User: The target is a 4Fe-4S Mo/W bis-MGD-type domain-containing protein: MTVYKFTCIICPLSCDIEVKVENGEIKEIKGYTCPRGKEWAIEEIKNPKRVVMSVIKVKNGNMPTVSVKTTKPIPKTKIPELMKLLAEIEVEAPIKVGQIILENPLGLDTKIVATREVERA

The starting binder is a nanobody, numbered sequentially along its chain: EVQLLESGGGLVQPGGSLRLSCAASGRSIKLFDLAWFRQAPGKERELVSEIKYYGRTEYADSVKGRFTISRDNSKNTLYLQMNSLKPEDTAVYYCNARYVILSPGPNYWGQGTLVTVSS

This is the structural model for those sequences.
Amino acid sequence: MTVYKFTCIICPLSCDIEVKVENGEIKEIKGYTCPRGKEWAIEEIKNPKRVVMSVIKVKNGNMPTVSVKTTKPIPKTKIPELMKLLAEIEVEAPIKVGQIILENPLGLDTKIVATREVERA
Amino acid sequence: EVQLLESGGGLVQPGGSLRLSCAASGRSIKLFDLAWFRQAPGKERELVSEIKYYGRTEYADSVKGRFTISRDNSKNTLYLQMNSLKPEDTAVYYCNARYVILSPGPNYWGQGTLVTVSS
């Protein structure tokens, strides 16, 4: 039996939610104050999400690559596909910090943004 | 940097079908959102259909169920299958490609192909 503990982020109450899981099955959920907090905790168990950091090739830059990240977490199961997509992308310098490289990668509700500046060579 | 060339237009009877093609050159269309627009005489250019680089399609209400957009990235080509054509579909049809990298990305247009639906 595994016990997961979350601090709910759905509302200002910041409930401390506890989820008990056995054999991949949710056995008990407690500590939530509203249905949205309960649903959020269930989703965190079933569909883990992560902010992804990577690099993209840069053409005509003072550096050959630029670091990037997703602006929102994406499903963990989509990370391999995202890495394949990012490996195919090449961007033209200059690049500024926070610059949006790609919206809705793979149709996901997120953006790929630069986390470093790259100047034109 | 991208050249778009439409083809497949022509004169067709009401109820008939046409298939438009848009051949792209210069760059791969893989990371482009692609669309068909049309402009009838005396009217503004309007969106007919769009296909996102990840495959999602959208259609104007006036063409839903009659038109089908598709893309073949290996042939660098966008298509529009137009069935059950009506006189109101008469227009110059334009291919559009918008690069999805570095939003807003470059936007490219073809020169258009004329479709006439008449008895």

Where do they meet?

Model: The site runs from the target's helical Leu85 and Glu88 through strands and loops to Gly107, mixing hydrophobic side chains such as Ile89, Val91 and Leu102 with several glutamates. All structures and outcomes here are computed predictions, not laboratory measurements.

User: The binder's Val100, in CDR3, rests against target Leu102. How does tryptophan in place of Val100 look for predicted binding?

Model: Very poor; predicted binding deteriorates sharply. The mutant has no reliable placement on the target, perhaps because the indole is too bulky here.

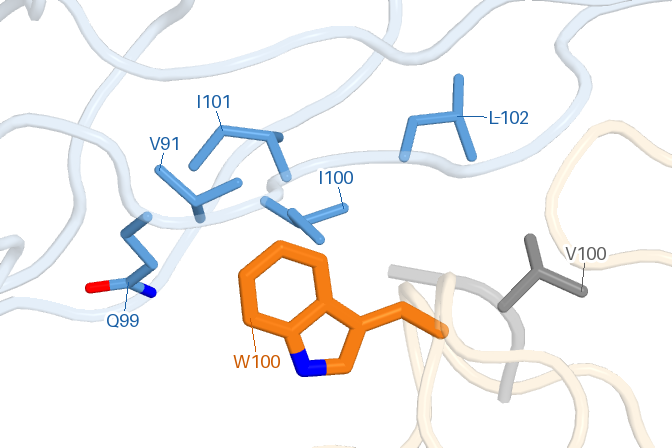
Tryptophan (orange) in place of Val100 (gray), with target Val91 and Gln99 to Leu102 (blue). Dashes in these pictures mark polar contacts in a single prediction; the text goes by what most predictions agree on, which may be fewer bonds.

User: CDR3's Ile101 touches target Ile89 and Leu102. Is predicted binding lost with phenylalanine in its place?

Model: Yes, it is predicted to decline steeply. No dependable pose emerges, and the rigid ring may not fit between those aliphatic side chains.

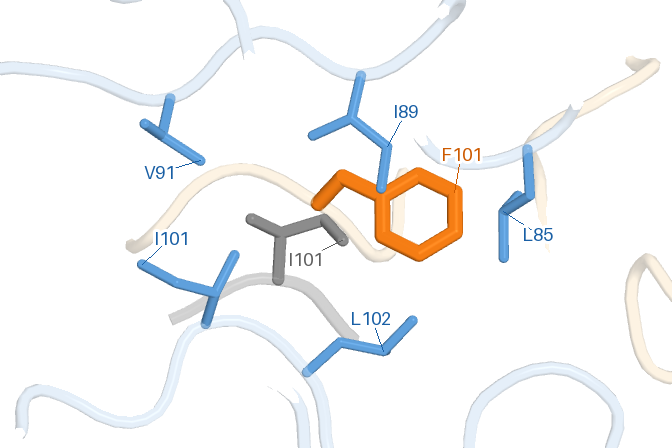
Phenylalanine in place of Ile101, with target Ile89, Val91 and Leu102.

User: Tyr54, in CDR2, lies against target Leu106 and Gly107. Does isoleucine in its place reduce the binder's modelled affinity?

Model: Yes, modelled affinity falls greatly, and the placement becomes uncertain. A branched side chain probably covers this target loop less well than a flat ring.

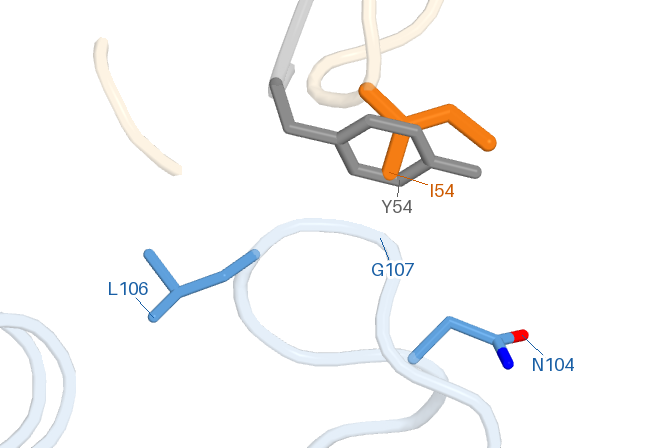
Isoleucine in place of Tyr54, with target Asn104, Leu106 and Gly107.

User: How does binding look in the prediction with arginine in place of the binder's Ile101, which meets target Ile89 and Leu102?

Model: Poor; predicted binding is far weaker. There is no trustworthy pose, but a long, charged side chain seems ill suited to that hydrophobic patch.

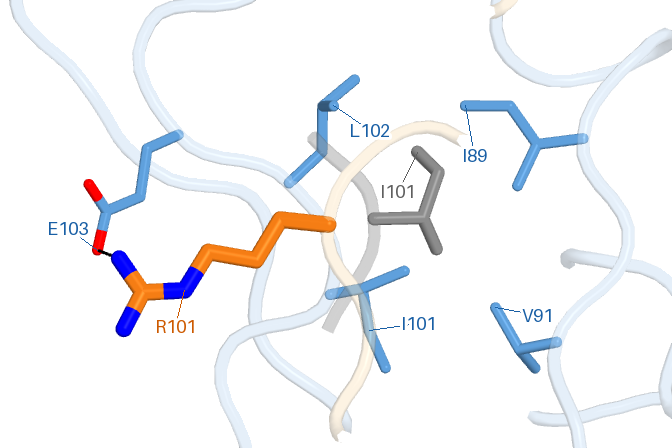
Arginine in place of Ile101, with target Ile89, Leu102 and Glu103.

User: CDR2's Tyr53 contacts target Leu85 and Leu102 and hydrogen-bonds to the target backbone at Asn104 and Leu106. Is computed binding lost with histidine in its place?

Model: Yes, computed binding declines. The new contacts are uncertain; the shorter, more polar ring may fail to reach both the leucines and the backbone.

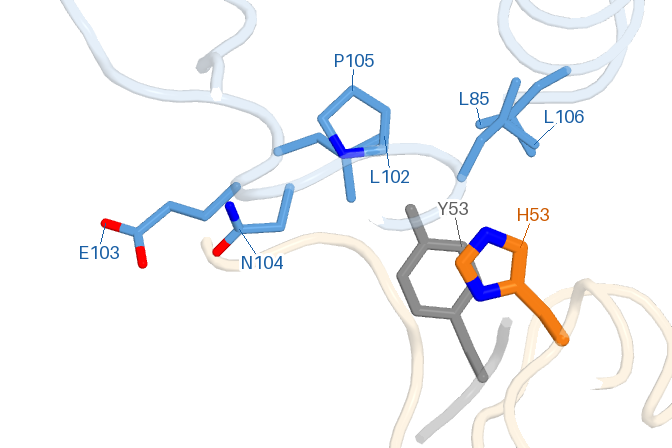
Histidine in place of Tyr53, with target Leu85, Leu102, Asn104 and Leu106.

User: Does aspartate in place of the binder's Ile101, the partner of target Ile89 and Leu102, reduce expected affinity?

Model: Yes, a large drop is expected. The mutant finds no convincing pose, plausibly because burying a carboxylate against hydrophobic residues is costly.

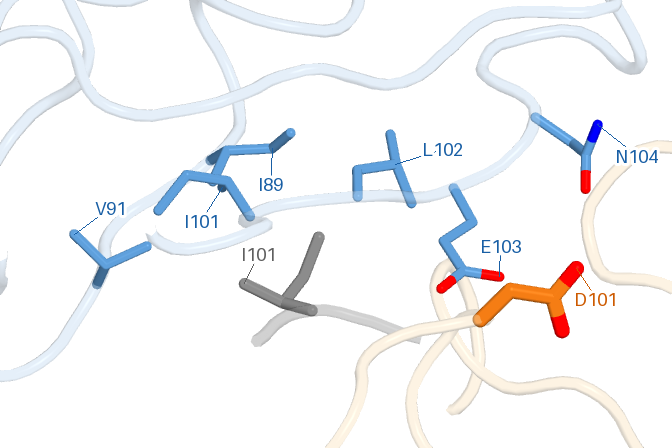
Aspartate in place of Ile101, laid onto the parent's pose, with target Ile89, Val91 and Leu102.

User: How does serine in place of the binder's Tyr54, which covers target Leu106 and Gly107, look for modelled binding?

Model: Poor; modelled binding deteriorates badly. The pose is unresolved, but a hydroxyl alone apparently cannot stand in for the ring.

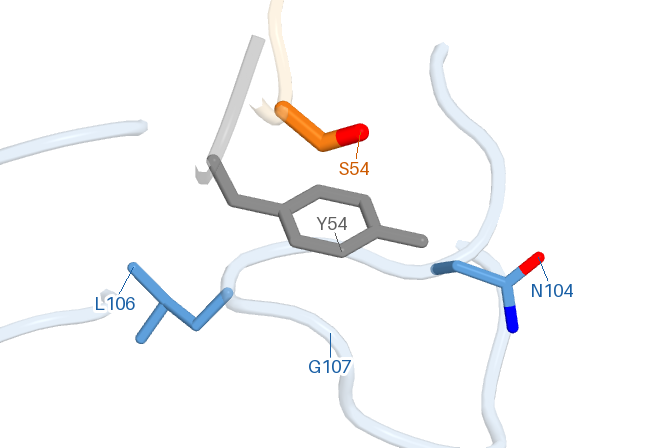
Serine in place of Tyr54, with target Asn104, Leu106 and Gly107.

User: Is predicted binding lost with alanine in place of that same Tyr54, beside target Leu106 and Gly107?

Model: Yes, predicted binding declines sharply, again without a reliable pose. Together, isoleucine, serine and alanine suggest that this position needs tyrosine's broad face.

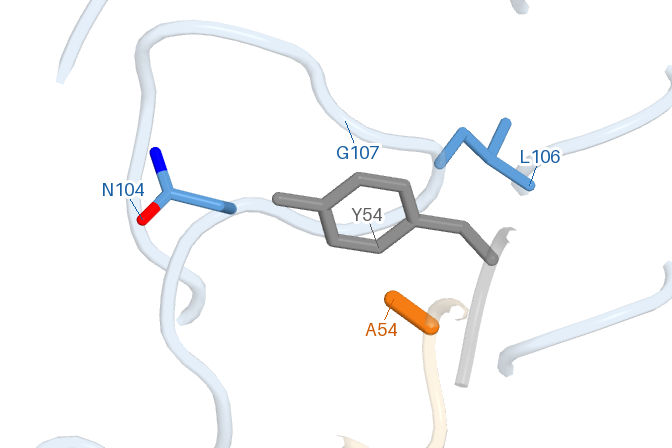
Alanine in place of Tyr54, with target Asn104, Leu106 and Gly107.

User: Take leucine in place of Tyr53, serine in place of Tyr54 and histidine in place of CDR3's Ser103. The tyrosines engage target Leu85, Leu102 and the Asn104 to Gly107 loop, while Ser103 grazes target Ile100 and Glu103. Does the combination reduce computed affinity?

Model: Yes, computed affinity is much lower, with no dependable placement. Serine at 54 is already damaging alone, so the other substitutions cannot be judged.

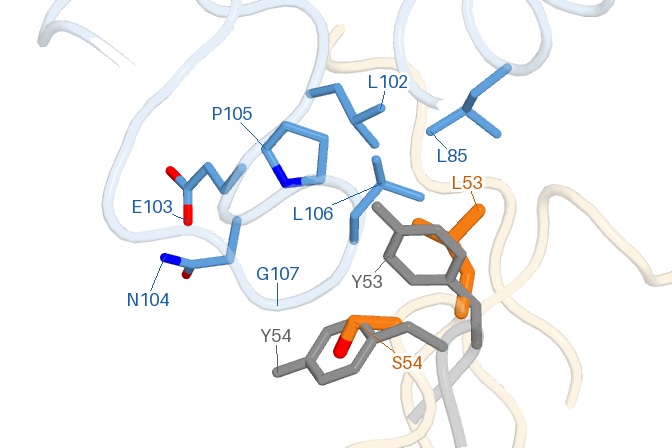
Leucine in place of Tyr53 and serine in place of Tyr54, with target Leu85 and Leu102 to Gly107.

User: Leu31, in CDR1, only brushes target Leu85 and Ile89. How does phenylalanine in its place look for predicted binding?

Model: Promising: predicted binding improves, and this mutant becomes the parent sequence. Phe31 presses against target Leu85, Glu88 and Ile89, probably filling space that leucine leaves open. Elsewhere, the binder's Tyr54 gains contact with target Asn104, its Leu102 reaches target Ile95, and its Tyr53 shifts a hydrogen bond along the target backbone from Leu106 to Glu103.

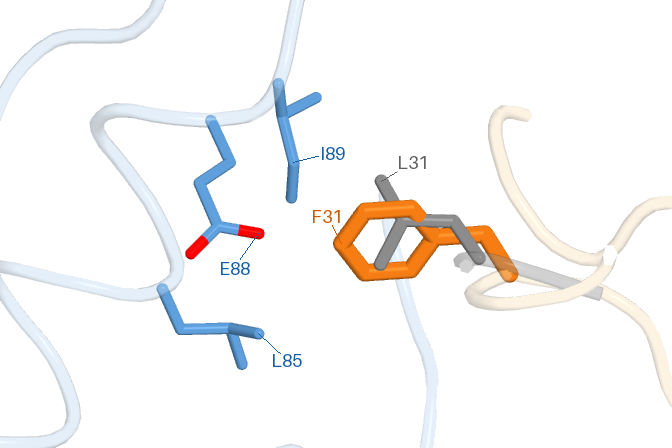
Phenylalanine in place of Leu31, with target Leu85, Glu88 and Ile89.

User: Is modelled binding lost with leucine in place of the binder's Ile101, which sits on target Ile89 and Leu102?

Model: No, modelled binding is roughly preserved, and the parent sequence stays. Leucine keeps those contacts and adds target Val91, suggesting that a similarly sized aliphatic residue fits. Meanwhile, the binder's Tyr53 trades hydrogen bonds to the target backbone at Glu103 and Asn104 for Leu106, and its Tyr54 leaves target Asn104.

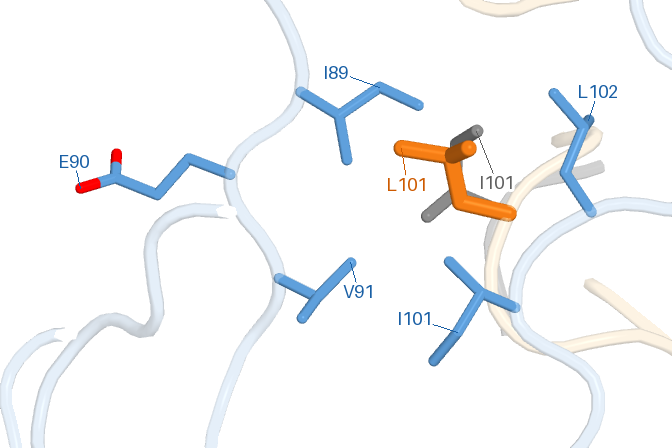
Leucine in place of Ile101, with target Ile89, Val91 and Leu102.

User: The binder's Leu102, in CDR3, touches target Val91, Ile95, Gln99 and Ile101, with a backbone-to-backbone hydrogen bond to that Ile101. Does glutamine in its place reduce predicted affinity?

Model: No, it raises predicted affinity and joins the parent sequence. Gln102 keeps the backbone pairing, lies against target Val91 and Glu92, and hydrogen-bonds to the latter's backbone. That bond may more than repay the lost hydrophobic contact. The binder's Tyr53 also settles against target Glu103.

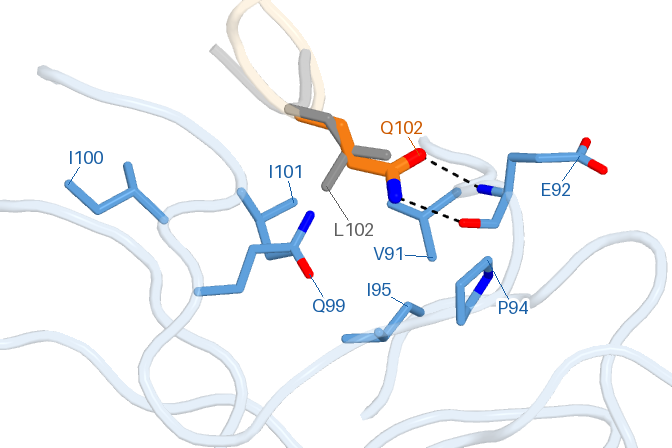
Glutamine in place of Leu102, with target Val91, Glu92, Ile95 and Ile101.

User: The binder's Ser103 now just skims target Ile100. How does glutamate in its place look for computed binding?

Model: Unremarkable, with computed binding about unchanged, so the parent sequence stands. The new carboxylate sits near the like charge of target Glu103, which loses its packing with binder Tyr53. Any repulsion appears to cost little.

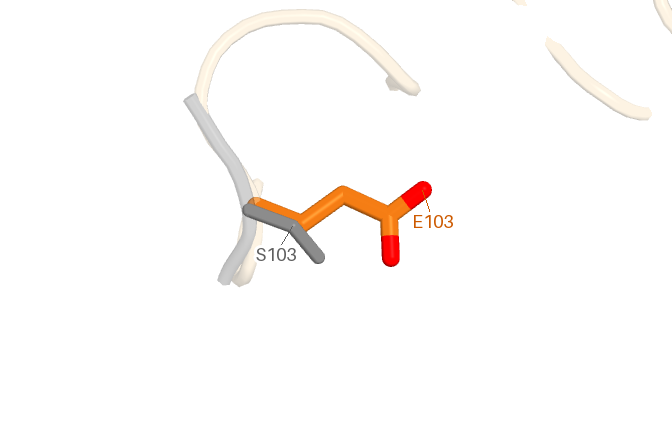
Glutamate in place of Ser103, with no target residue close enough to draw.

User: CDR3's Arg98 has no consistent contact with the target. Is predicted binding lost with lysine in its place?

Model: No, it is predicted to be about preserved, and arginine stays. Lysine has no lasting contact either and keeps the positive charge, which may be why little changes.

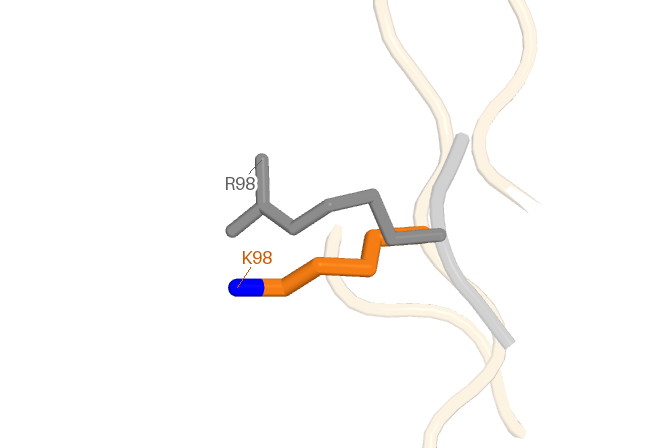
Lysine in place of Arg98, with no target residue within drawing range.

User: CDR2's Glu58 also lacks a regular target partner. Does asparagine in its place reduce expected affinity?

Model: No, it leaves expected affinity much as it is, and the parent sequence is retained. Asn58 also makes no stable contact, so this charge alone seems unimportant.

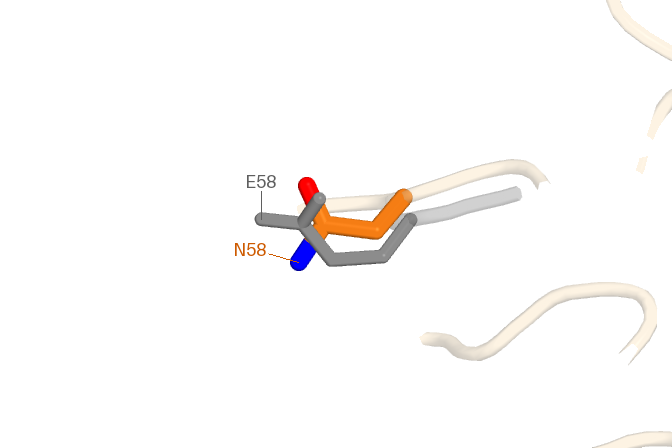
Asparagine in place of Glu58, with no target residue near enough to show.

User: Now combine asparagine in place of Glu58, valine in place of Ile101 and glutamate in place of Ser103. Glu58 has no regular partner, Ile101 meets target Ile89 and Leu102, and Ser103 grazes target Ile100. How does predicted binding look?

Model: Promising: predicted binding improves, and all three enter the parent sequence. Val101 touches only target Ile89, binder Asn58 and Glu103 make no persistent contact, and binder Tyr53 stops packing against target Glu103. These contacts do not explain the gain. Valine is untested alone, so no single substitution earns the credit.

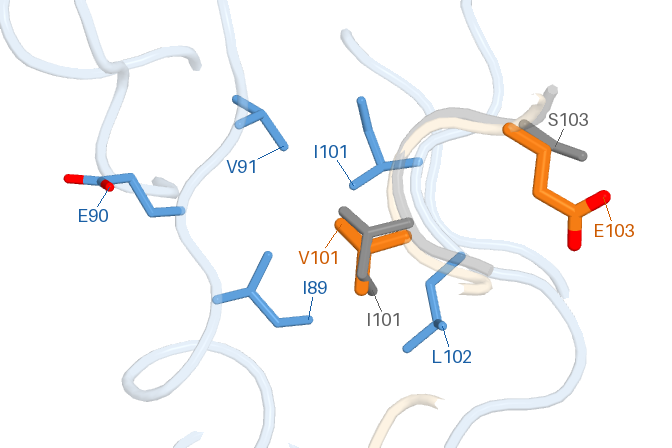
Valine in place of Ile101 and glutamate in place of Ser103, with target Ile89, Val91 and Leu102.

User: CDR3's Tyr99 lightly touches target Glu90. Is modelled binding lost with methionine in its place?

Model: Yes, modelled binding declines, so tyrosine stays. Met99 has no sustained target contact, and the binder's Glu103 now lies near the target's Glu103. The ring may help hold CDR3 in shape.

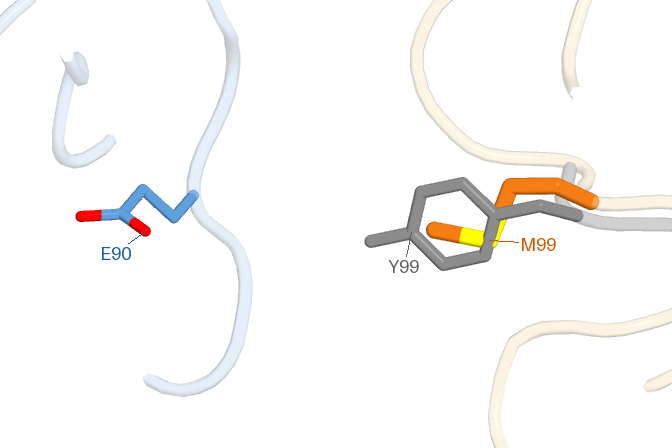
Methionine in place of Tyr99, with target Glu90.

User: The binder's Gln102 contacts target Val91 and Glu92 and hydrogen-bonds to the target backbone at Glu92 and Ile101. Does aspartate in its place reduce computed affinity?

Model: Yes, it greatly reduces computed affinity. Asp102 keeps the backbone pairing with target Ile101 and hydrogen-bonds to target Gln99, but loses target Val91 and Glu92. Shorter, negative and lacking an amide donor, it probably suits this acidic neighborhood poorly.

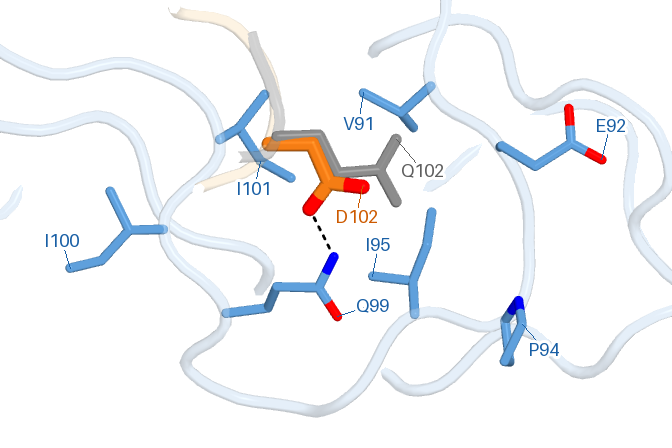
Aspartate in place of Gln102, with target Val91, Glu92, Gln99 and Ile101.

User: Which design comes out best overall?

Model: The one carrying Phe31, Asn58, Val101, Gln102 and Glu103. Its interface is confidently modelled, and its predicted binding is far better than the starting design's.

Its sequence is: EVQLLESGGGLVQPGGSLRLSCAASGRSIKFFDLAWFRQAPGKERELVSEIKYYGRTNYADSVKGRFTISRDNSKNTLYLQMNSLKPEDTAVYYCNARYVVQEPGPNYWGQGTLVTVSS

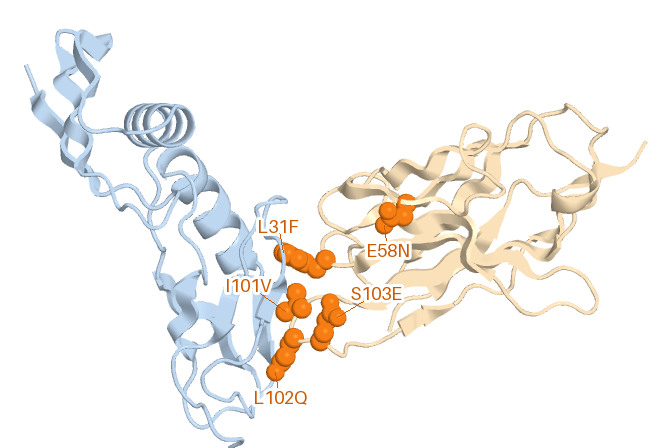
The whole final complex, target pale blue and binder pale orange, with side chains that differ from the start as orange spheres.

User: What does this target want from a binder?

Model: The predictions favor aromatic residues in CDR1 and CDR2. Binder Phe31 covers target Leu85, Glu88, Ile89 and Leu102, next to binder Lys30's salt bridge with target Glu88. Binder Tyr53 spans target Leu102 and the neighboring backbone, while binder Tyr54 lies over target Asn104 and Gly107.

In CDR3, they favor keeping Tyr99 and Val100, a modest aliphatic side chain at 101 against target Ile89, and glutamine at 102, which reaches the backbone of target Glu92 while its main chain pairs with target Ile101. Binder positions 58, 98 and 103 tolerate the single substitutions tried.

In the binder, the predictions argue against histidine at 53, losing the ring at 54, large aromatics at 100 or 101, either charge at 101, and aspartate at 102.